# An antibody Fv against NADH:ubiquinone oxidoreductase subunit F

The target is the NADH-binding subunit F of NADH:ubiquinone oxidoreductase from Erysipelotrichaceae, or possibly one domain of it.

Target sequence: MMYKYYIDVVTLVGKEGQLQPLFVRWQEKTYKIDQVLAKQEKFSPAGGCGVCYKCRFGSQIRNLYWEKDRWFLESEVKVSDI

Starting Fv, numbered sequentially along each chain: VH: EVKLVESGGGLGQPGGSLRLSCATSGFTFSDYYMNWARQPPGKALEWLGFIFNTKMGETTEYSASVKGRFTISRDNSQGILYLQMNTLRAEDSATYYCARENNYPMDYWGQGTSVTVSS VL: DVLMTQTPLSLPVSLGDQASISCRFSQSPPPGLFSDYLEWYLQKSGQSPKLLIYKASNRASGVPDRFSGSGSGTDFTLKISRVEAEDLGVYYCFQNIIIPLTFGGGTKLEIK

Structure prediction before any mutation:
Amino acid sequence: MMYKYYIDVVTLVGKEGQLQPLFVRWQEKTYKIDQVLAKQEKFSPAGGCGVCYKCRFGSQIRNLYWEKDRWFLESEVKVSDI
Amino acid sequence: EVKLVESGGGLGQPGGSLRLSCATSGFTFSDYYMNWARQPPGKALEWLGFIFNTKMGETTEYSASVKGRFTISRDNSQGILYLQMNTLRAEDSATYYCARENNYPMDYWGQGTSVTVSS
Amino acid sequence: DVLMTQTPLSLPVSLGDQASISCRFSQSPPPGLFSDYLEWYLQKSGQSPKLLIYKASNRASGVPDRFSGSGSGTDFTLKISRVEAEDLGVYYCFQNIIIPLTFGGGTKLEIK
Repeated sequence: MMYKYYIDVVTLVGKEGQLQPLFVRWQEKTYKIDQVLAKQEKFSPAGGCGVCYKCRFGSQIRNLYWEKDRWFLESEVKVSDI
Repeated sequence: EVKLVESGGGLGQPGGSLRLSCATSGFTFSDYYMNWARQPPGKALEWLGFIFNTKMGETTEYSASVKGRFTISRDNSQGILYLQMNTLRAEDSATYYCARENNYPMDYWGQGTSVTVSS
Repeated sequence: DVLMTQTPLSLPVSLGDQASISCRFSQSPPPGLFSDYLEWYLQKSGQSPKLLIYKASNRASGVPDRFSGSGSGTDFTLKISRVEAEDLGVYYCFQNIIIPLTFGGGTKLEIK
């Protein structure tokens, strides 16, 4: 099951409107994006649609979506509240 | 052959400034993230900061120990990485290393340049 | 900041011994969103650091297979199956994803 998490992303916005995600902030930690492997407009199996940025975070690859005016991250794991 | 060579080290005064250079060759410099680290005599390595490659906007990040005092920049046309060190302190005395990073960690390091800050 | 604790601080060995060095993170990785990006470096006396292991278990080019990395979560280990004289020096772990990036405190591998 895929989960959708809206997430803070430090983003460079170019003067011609281009977006480049740089860091993800989660639980008061800042994670470096090591590489953006691809970007493509598509639907997320977690629900929603936008420009999908396939990002490398260390050894993990995660899809980071720009959905209109917000970023969300796909995850196979439900990040608990409790 | 990938090469990194630091220079610009020497004796500094507290409150003064130094500028370190890291001359690179053997790779397309603008494609790589670049890091600075240091090692005080007889102590552990300390990461200081990095600068993104050109595609990622060349944005910088710093450790808390140097943020606001040190500035990392790059000259992609000459393949040179810089560390501008302002408001020097005695605890900045160390060997300073530059290192290349891509999808792999810091895979190539320079030989280091020594900085001594004394009154 | 992510603190990384290396043990032991000093590891005296005889040539040919097996050596084991531990690196422990102060915080668990967040559940399921991101992995830690752990590296191991060797710094020989008077030299710059040299990459040994990246992504916890992958040997860098030219690193002998007597070096192996393992671990996950908060606990990571570097093993040397038969210590040679060229392996002496200070070993550092490094995490390369959470800002600020951080080194461990180092483990000195030295002759008894």

All structures and effects described here are computed predictions, unverified by measurement.

## 1. VH Glu101Thr

The starting Fv is the first template, the best design so far against which a mutant is judged. Its VH Glu101, in CDR-H3, forms a salt bridge with target Lys32 but lies near the like-charged target Asp34.

VH Glu101Thr may leave the binder about as potent as the template, and is not kept. Threonine makes no stable contact, while VL Leu101 now packs against target Lys32. Losing an attraction and a repulsion together probably cancels out.

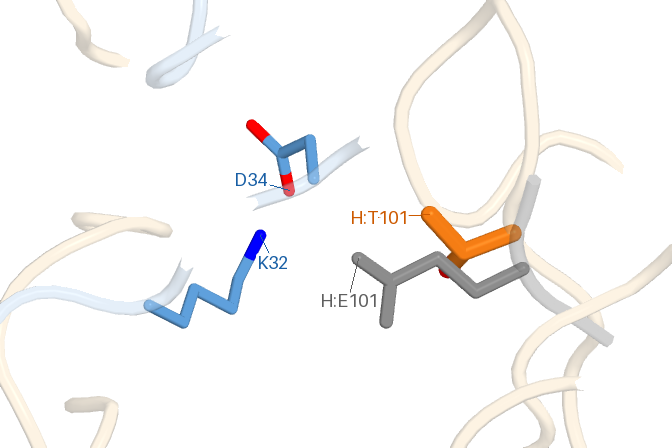
VH Glu101Thr beside target Lys32 and Asp34, with the old side chain gray, the new one orange and target residues blue. Here and below, any dashes link polar atoms that lie close in one sampled model; the description keeps to bonds found in a majority of the models.

## 2. VH Lys55Ser and VL Ile98Asn

VH Lys55, in CDR-H2, only grazes target Gln20. VL Ile98, in CDR-L3, packs against target Lys29 and Tyr31.

Predicted affinity after these mutations is greatly reduced, and the template stands. No reliable complex emerges. Polar asparagine may suit the tyrosine ring and lysine's hydrocarbon stem poorly, but the two effects cannot be separated.

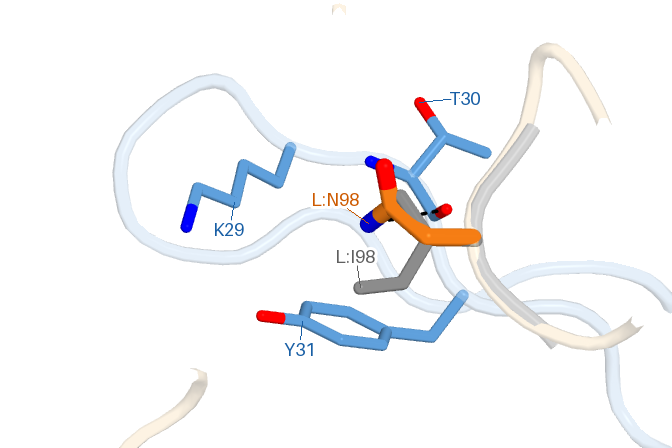
VL Ile98Asn with target Lys29, Thr30 and Tyr31.

## 3. VL Asn96His and Ile97Phe

In CDR-L3, VL Asn96 hydrogen-bonds to target Lys32. VL Ile97 pairs its backbone with that lysine's and packs against target Tyr31 and Phe57.

Compared with the template, the pair produces much looser predicted binding and is dropped. The pose is uncertain. Either new ring could crowd the backbone pairing.

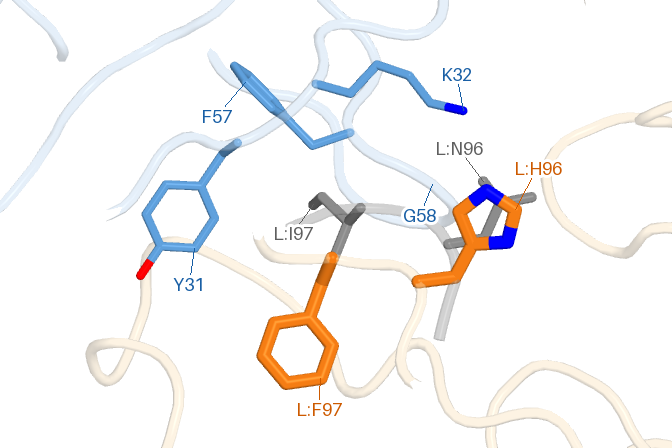
VL Asn96His and Ile97Phe with target Tyr31, Lys32 and Phe57.

## 4. VH Phe50Ile and Lys55Arg

Both positions lie in CDR-H2. VH Phe50 rests against target Phe23 and Lys32, whereas VH Lys55 brushes target Gln20.

These mutations may render the binder far less potent than the template, which stays. The model finds no dependable pose. Arginine preserves the charge at a marginal contact, so the lost ring is the likelier cause, though this mutant cannot establish that.

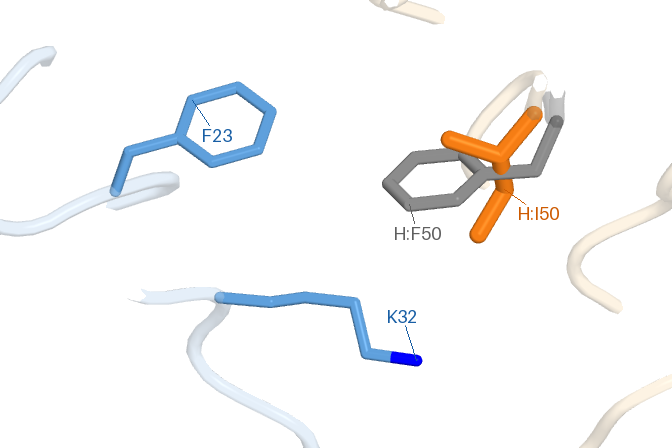
VH Phe50Ile with target Phe23 and Lys32.

## 5. VL Leu33Ile

VL Leu33, in CDR-L1, packs against target Trp26, Leu73 and Val79, and its backbone hydrogen-bonds to target Arg62.

Computed affinity is essentially unchanged, and leucine stays. Isoleucine loses the tryptophan contact but keeps the others. This hydrophobic patch apparently accepts either isomer.

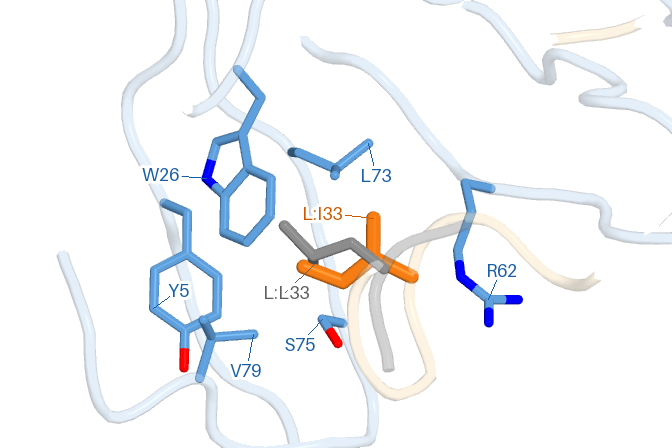
VL Leu33Ile with target Trp26, Arg62, Leu73 and Val79.

## 6. VH Thr59Arg

VH Thr59, in CDR-H2, lies against target Leu22.

Arginine here produces much looser modelled binding than the template and is discarded. No credible pose remains to inspect, but a long, charged side chain plausibly fits badly where a small one meets leucine.

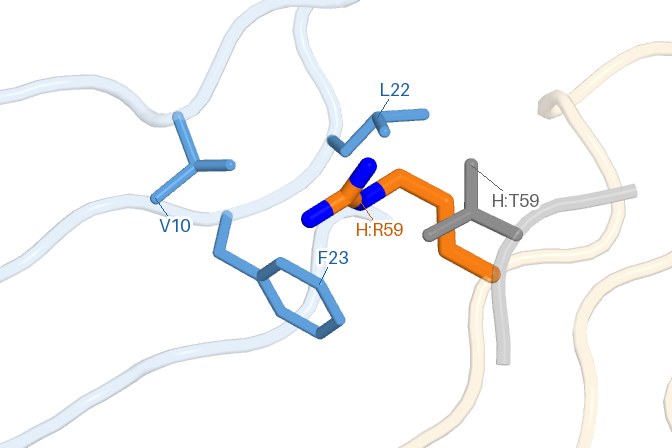
VH Thr59Arg with target Val10, Leu22 and Phe23.

## 7. VL Phe34Ile

VL Phe34, in CDR-L1, sits among target Val24, Trp26, Tyr31 and Phe57.

The mutation may leave the binder roughly as potent as the template, and is not adopted. Isoleucine holds no lasting contact, but VL Leu33 shifts from target Trp26 to Tyr31, and VH Asn103 trades target Gln35 for Arg56. Such rearrangement may explain why a well-packed ring is dispensable.

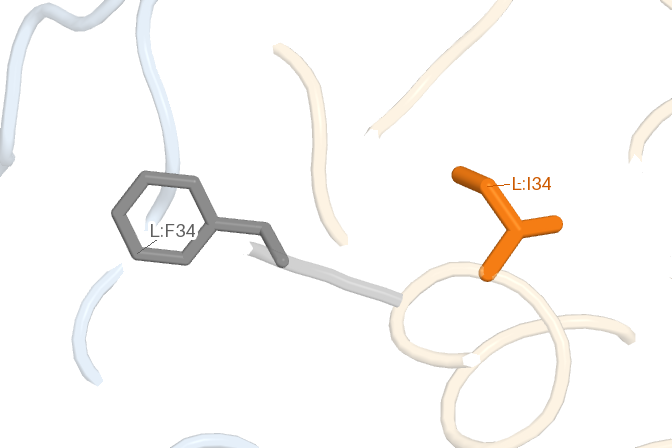
VL Phe34Ile, with the old binder overlaid on the new pose and no target residue near enough to draw.

## 8. VL Leu33Pro and Tyr37Phe

In CDR-L1, VL Leu33 touches target Trp26, Leu73, Val79 and Arg62, while VL Tyr37 packs against target Gly58.

Predicted affinity is reduced, so the template is retained. Proline loses target Val79, phenylalanine makes no persistent contact, and VL Gly32 loses its backbone hydrogen bond to target Arg62. A stiffened loop or the missing hydroxyl could be responsible.

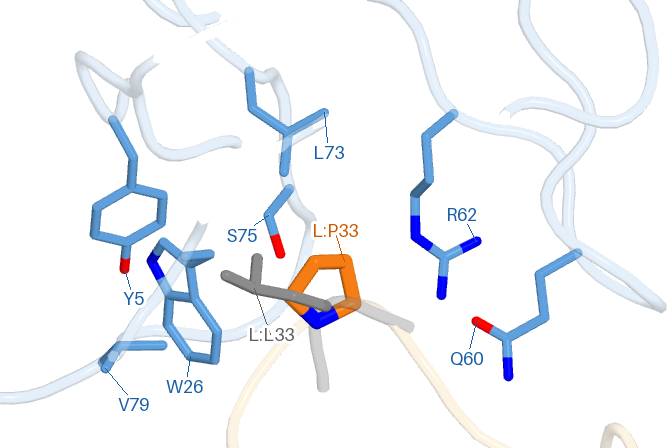
VL Leu33Pro with target Trp26, Arg62, Leu73 and Val79.

## 9. VH Met56Arg and VL Phe34Gly

VH Met56, in CDR-H2, packs against target Gln20, Leu22 and Ile33. VL Phe34 occupies the largely aromatic patch around target Trp26, Tyr31 and Phe57.

Together the mutations produce tighter predicted binding, and this mutant becomes the template. Arginine still packs against target Leu22 and adds hydrogen bonds to the backbone of target Pro21 and Ile33. Glycine makes only glancing contacts, while VL Leu33 reaches target Tyr31 and VL Pro31 meets target Val77 and Val79. Arginine's hydrogen-bond donors suit backbone carbonyls, and glycine may let CDR-L1 resettle, but neither can be credited alone.

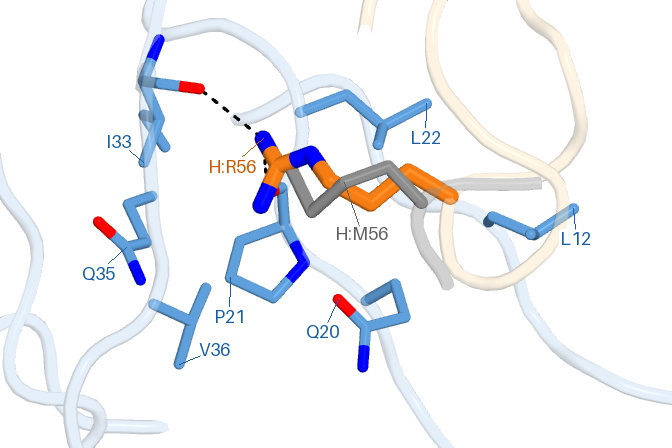
VH Met56Arg with target Gln20, Pro21, Leu22 and Ile33.

## 10. VL Asp36His

In the new template, VL Asp36 of CDR-L1 hydrogen-bonds to target Ser59.

Histidine may make the binder about equally potent, and is not carried forward. It scarcely reaches target Ser59, but VL Ser35 takes up a hydrogen bond to that residue, probably compensating.

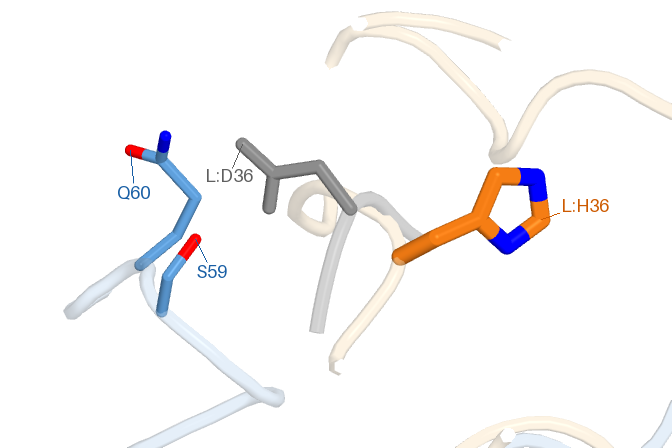
VL Asp36His with target Ser59 and Gln60.

## 11. VH Phe52Asp and VL Ile99Tyr

VH Phe52, in CDR-H2, covers target Leu22, Phe23 and Lys32. VL Ile99, in CDR-L3, packs against target Phe23 and Thr30 and pairs its backbone with the threonine's.

Modelled affinity falls sharply, and the template stands. The binder cannot be placed with confidence. A carboxylate on a largely hydrophobic surface would be costly, and tyrosine might crowd the backbone pairing. Either could suffice.

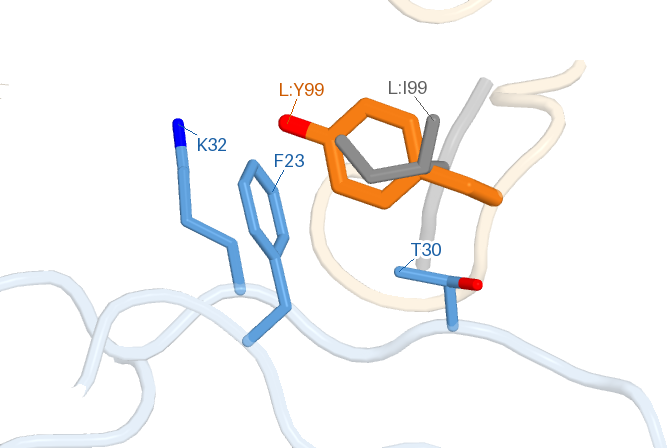
VL Ile99Tyr with target Phe23, Thr30 and Lys32.

## 12. VL Leu33Arg

VL Leu33 of CDR-L1 now packs against target Trp26, Tyr31 and Phe57.

Compared with the template, arginine produces looser predicted binding and is rejected. It merely skims target Gln60, Arg62 and Val77. VL Pro31 also loses its valine contacts, and VL Gly32 its bond to target Arg62. Given the tolerance for isoleucine, this position seems to need a hydrophobic anchor.

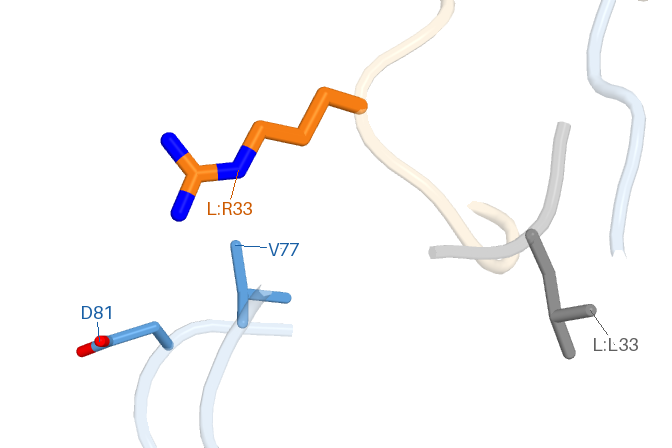
VL Leu33Arg near target Val77 and Asp81, with the old binder overlaid on the new pose.

## 13. VH Phe50Val

VH Phe50 of CDR-H2 still lies against target Phe23 and Lys32.

Valine may render the binder far less potent than the template, so phenylalanine stays. The smaller residue keeps no stable contact with the target. Together with the earlier isoleucine mutant, this suggests that a branched aliphatic group cannot replace the ring's reach and flat face.

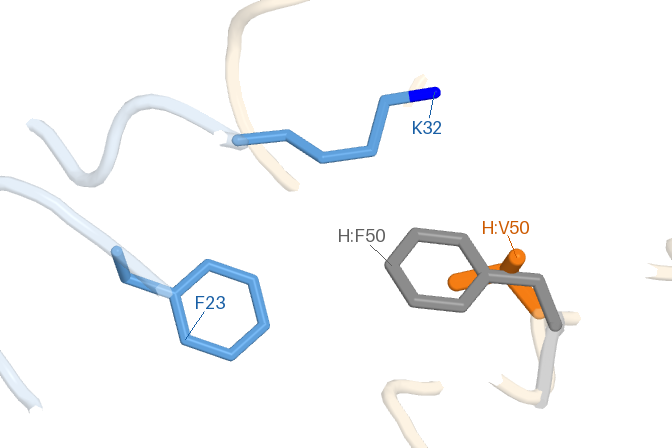
VH Phe50Val with target Phe23 and Lys32.

## 14. VL Gly32Ser

VL Gly32, in CDR-L1, hydrogen-bonds through its backbone to target Arg62.

Predicted affinity improves, and the mutant becomes the template. Serine keeps the same bond, and VH Tyr104 gains one to the backbone of target Gly58, although a few VL contacts lapse. Serine may restrict the loop's flexibility, but its own contacts do not explain the gain.

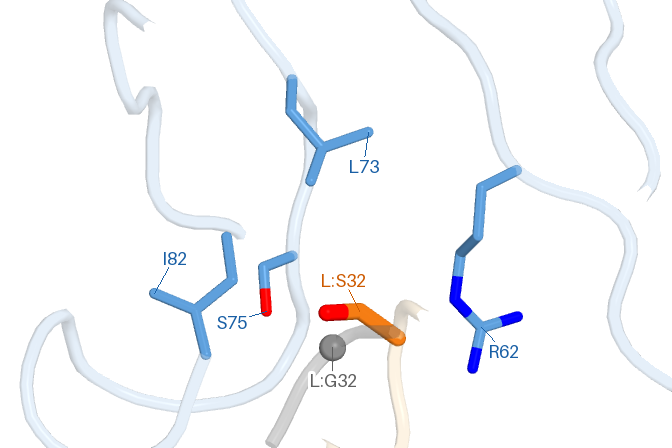
VL Gly32Ser with target Arg62, Leu73, Ser75 and Ile82.

## 15. VL Gly34Met

VL Gly34, in CDR-L1, only brushes target Phe57 and Gln60.

Methionine produces tighter computed binding than the template and is kept. It makes no steady contact itself. Instead, VH Asn103 and Tyr104 gain hydrogen bonds to target Arg56, against which the tyrosine also packs. The benefit is probably indirect, arising from how the Fv sits.

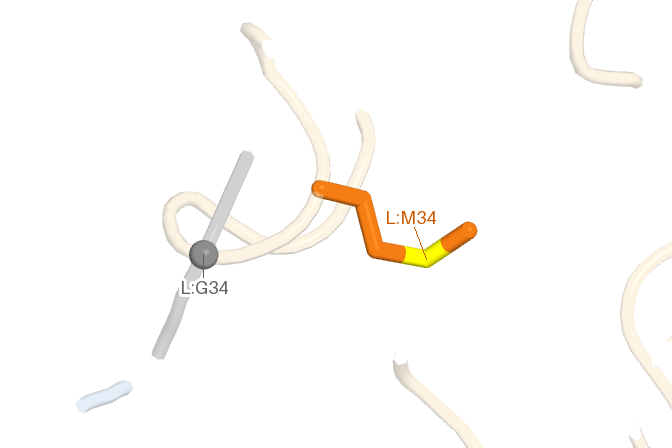
VL Gly34Met, with the old binder overlaid on the new pose and no target residue near enough to draw.

## The final design and what the target asks of a binder

The last mutant is the best overall, with a confidently modelled interface and far better predicted binding than the starting Fv. It carries VH Met56Arg, VL Gly32Ser and VL Phe34Met, the last reached by way of glycine.

Final sequence: VH: EVKLVESGGGLGQPGGSLRLSCATSGFTFSDYYMNWARQPPGKALEWLGFIFNTKRGETTEYSASVKGRFTISRDNSQGILYLQMNTLRAEDSATYYCARENNYPMDYWGQGTSVTVSS VL: DVLMTQTPLSLPVSLGDQASISCRFSQSPPPSLMSDYLEWYLQKSGQSPKLLIYKASNRASGVPDRFSGSGSGTDFTLKISRVEAEDLGVYYCFQNIIIPLTFGGGTKLEIK

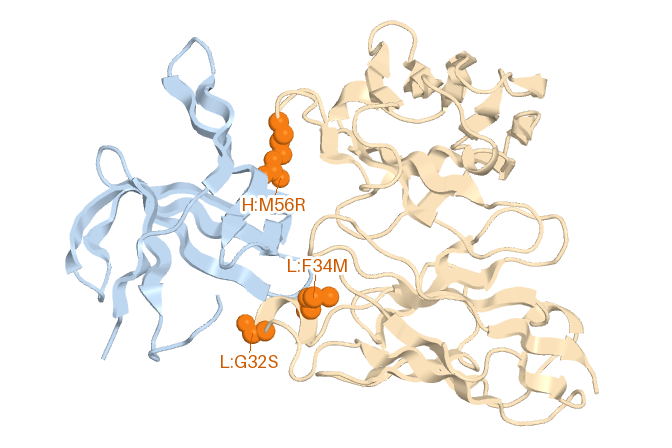
The final complex, with the target pale blue, the binder pale orange and side chains that differ from the start as orange spheres.

The predictions favor covering target Leu22, Phe23 and Lys32 with aromatic rings at VH 50 and 52 and a small residue at VH 59. The evidence for a ring is firmest at VH 50. Alongside, arginine at VH 56 bonds to the target's backbone. VL Ile97, Ile98 and Ile99 supply backbone pairing and aliphatic packing along the target strand from Lys29 to Lys32, with VL Asn96 bonding to that last lysine.

In CDR-L1, the models favor a hydrophobic residue at VL 33, which ends up against target Tyr31, Phe57 and Ile82. They also favor serine at VL 32, finally bonded to target Gln60 and Asp81, and methionine at VL 34, which needs no direct contact. VH Asn103 and Tyr104 hold target Arg56, while VH 101 and VL 36 appear more tolerant of change.

The predictions argue against small aliphatic residues at VH 50 and arginine at VH 59 or VL 33. Less certainly, since these changes come only in pairs, they also discourage charge at VH 52 and polar or bulky replacements for the CDR-L3 isoleucines.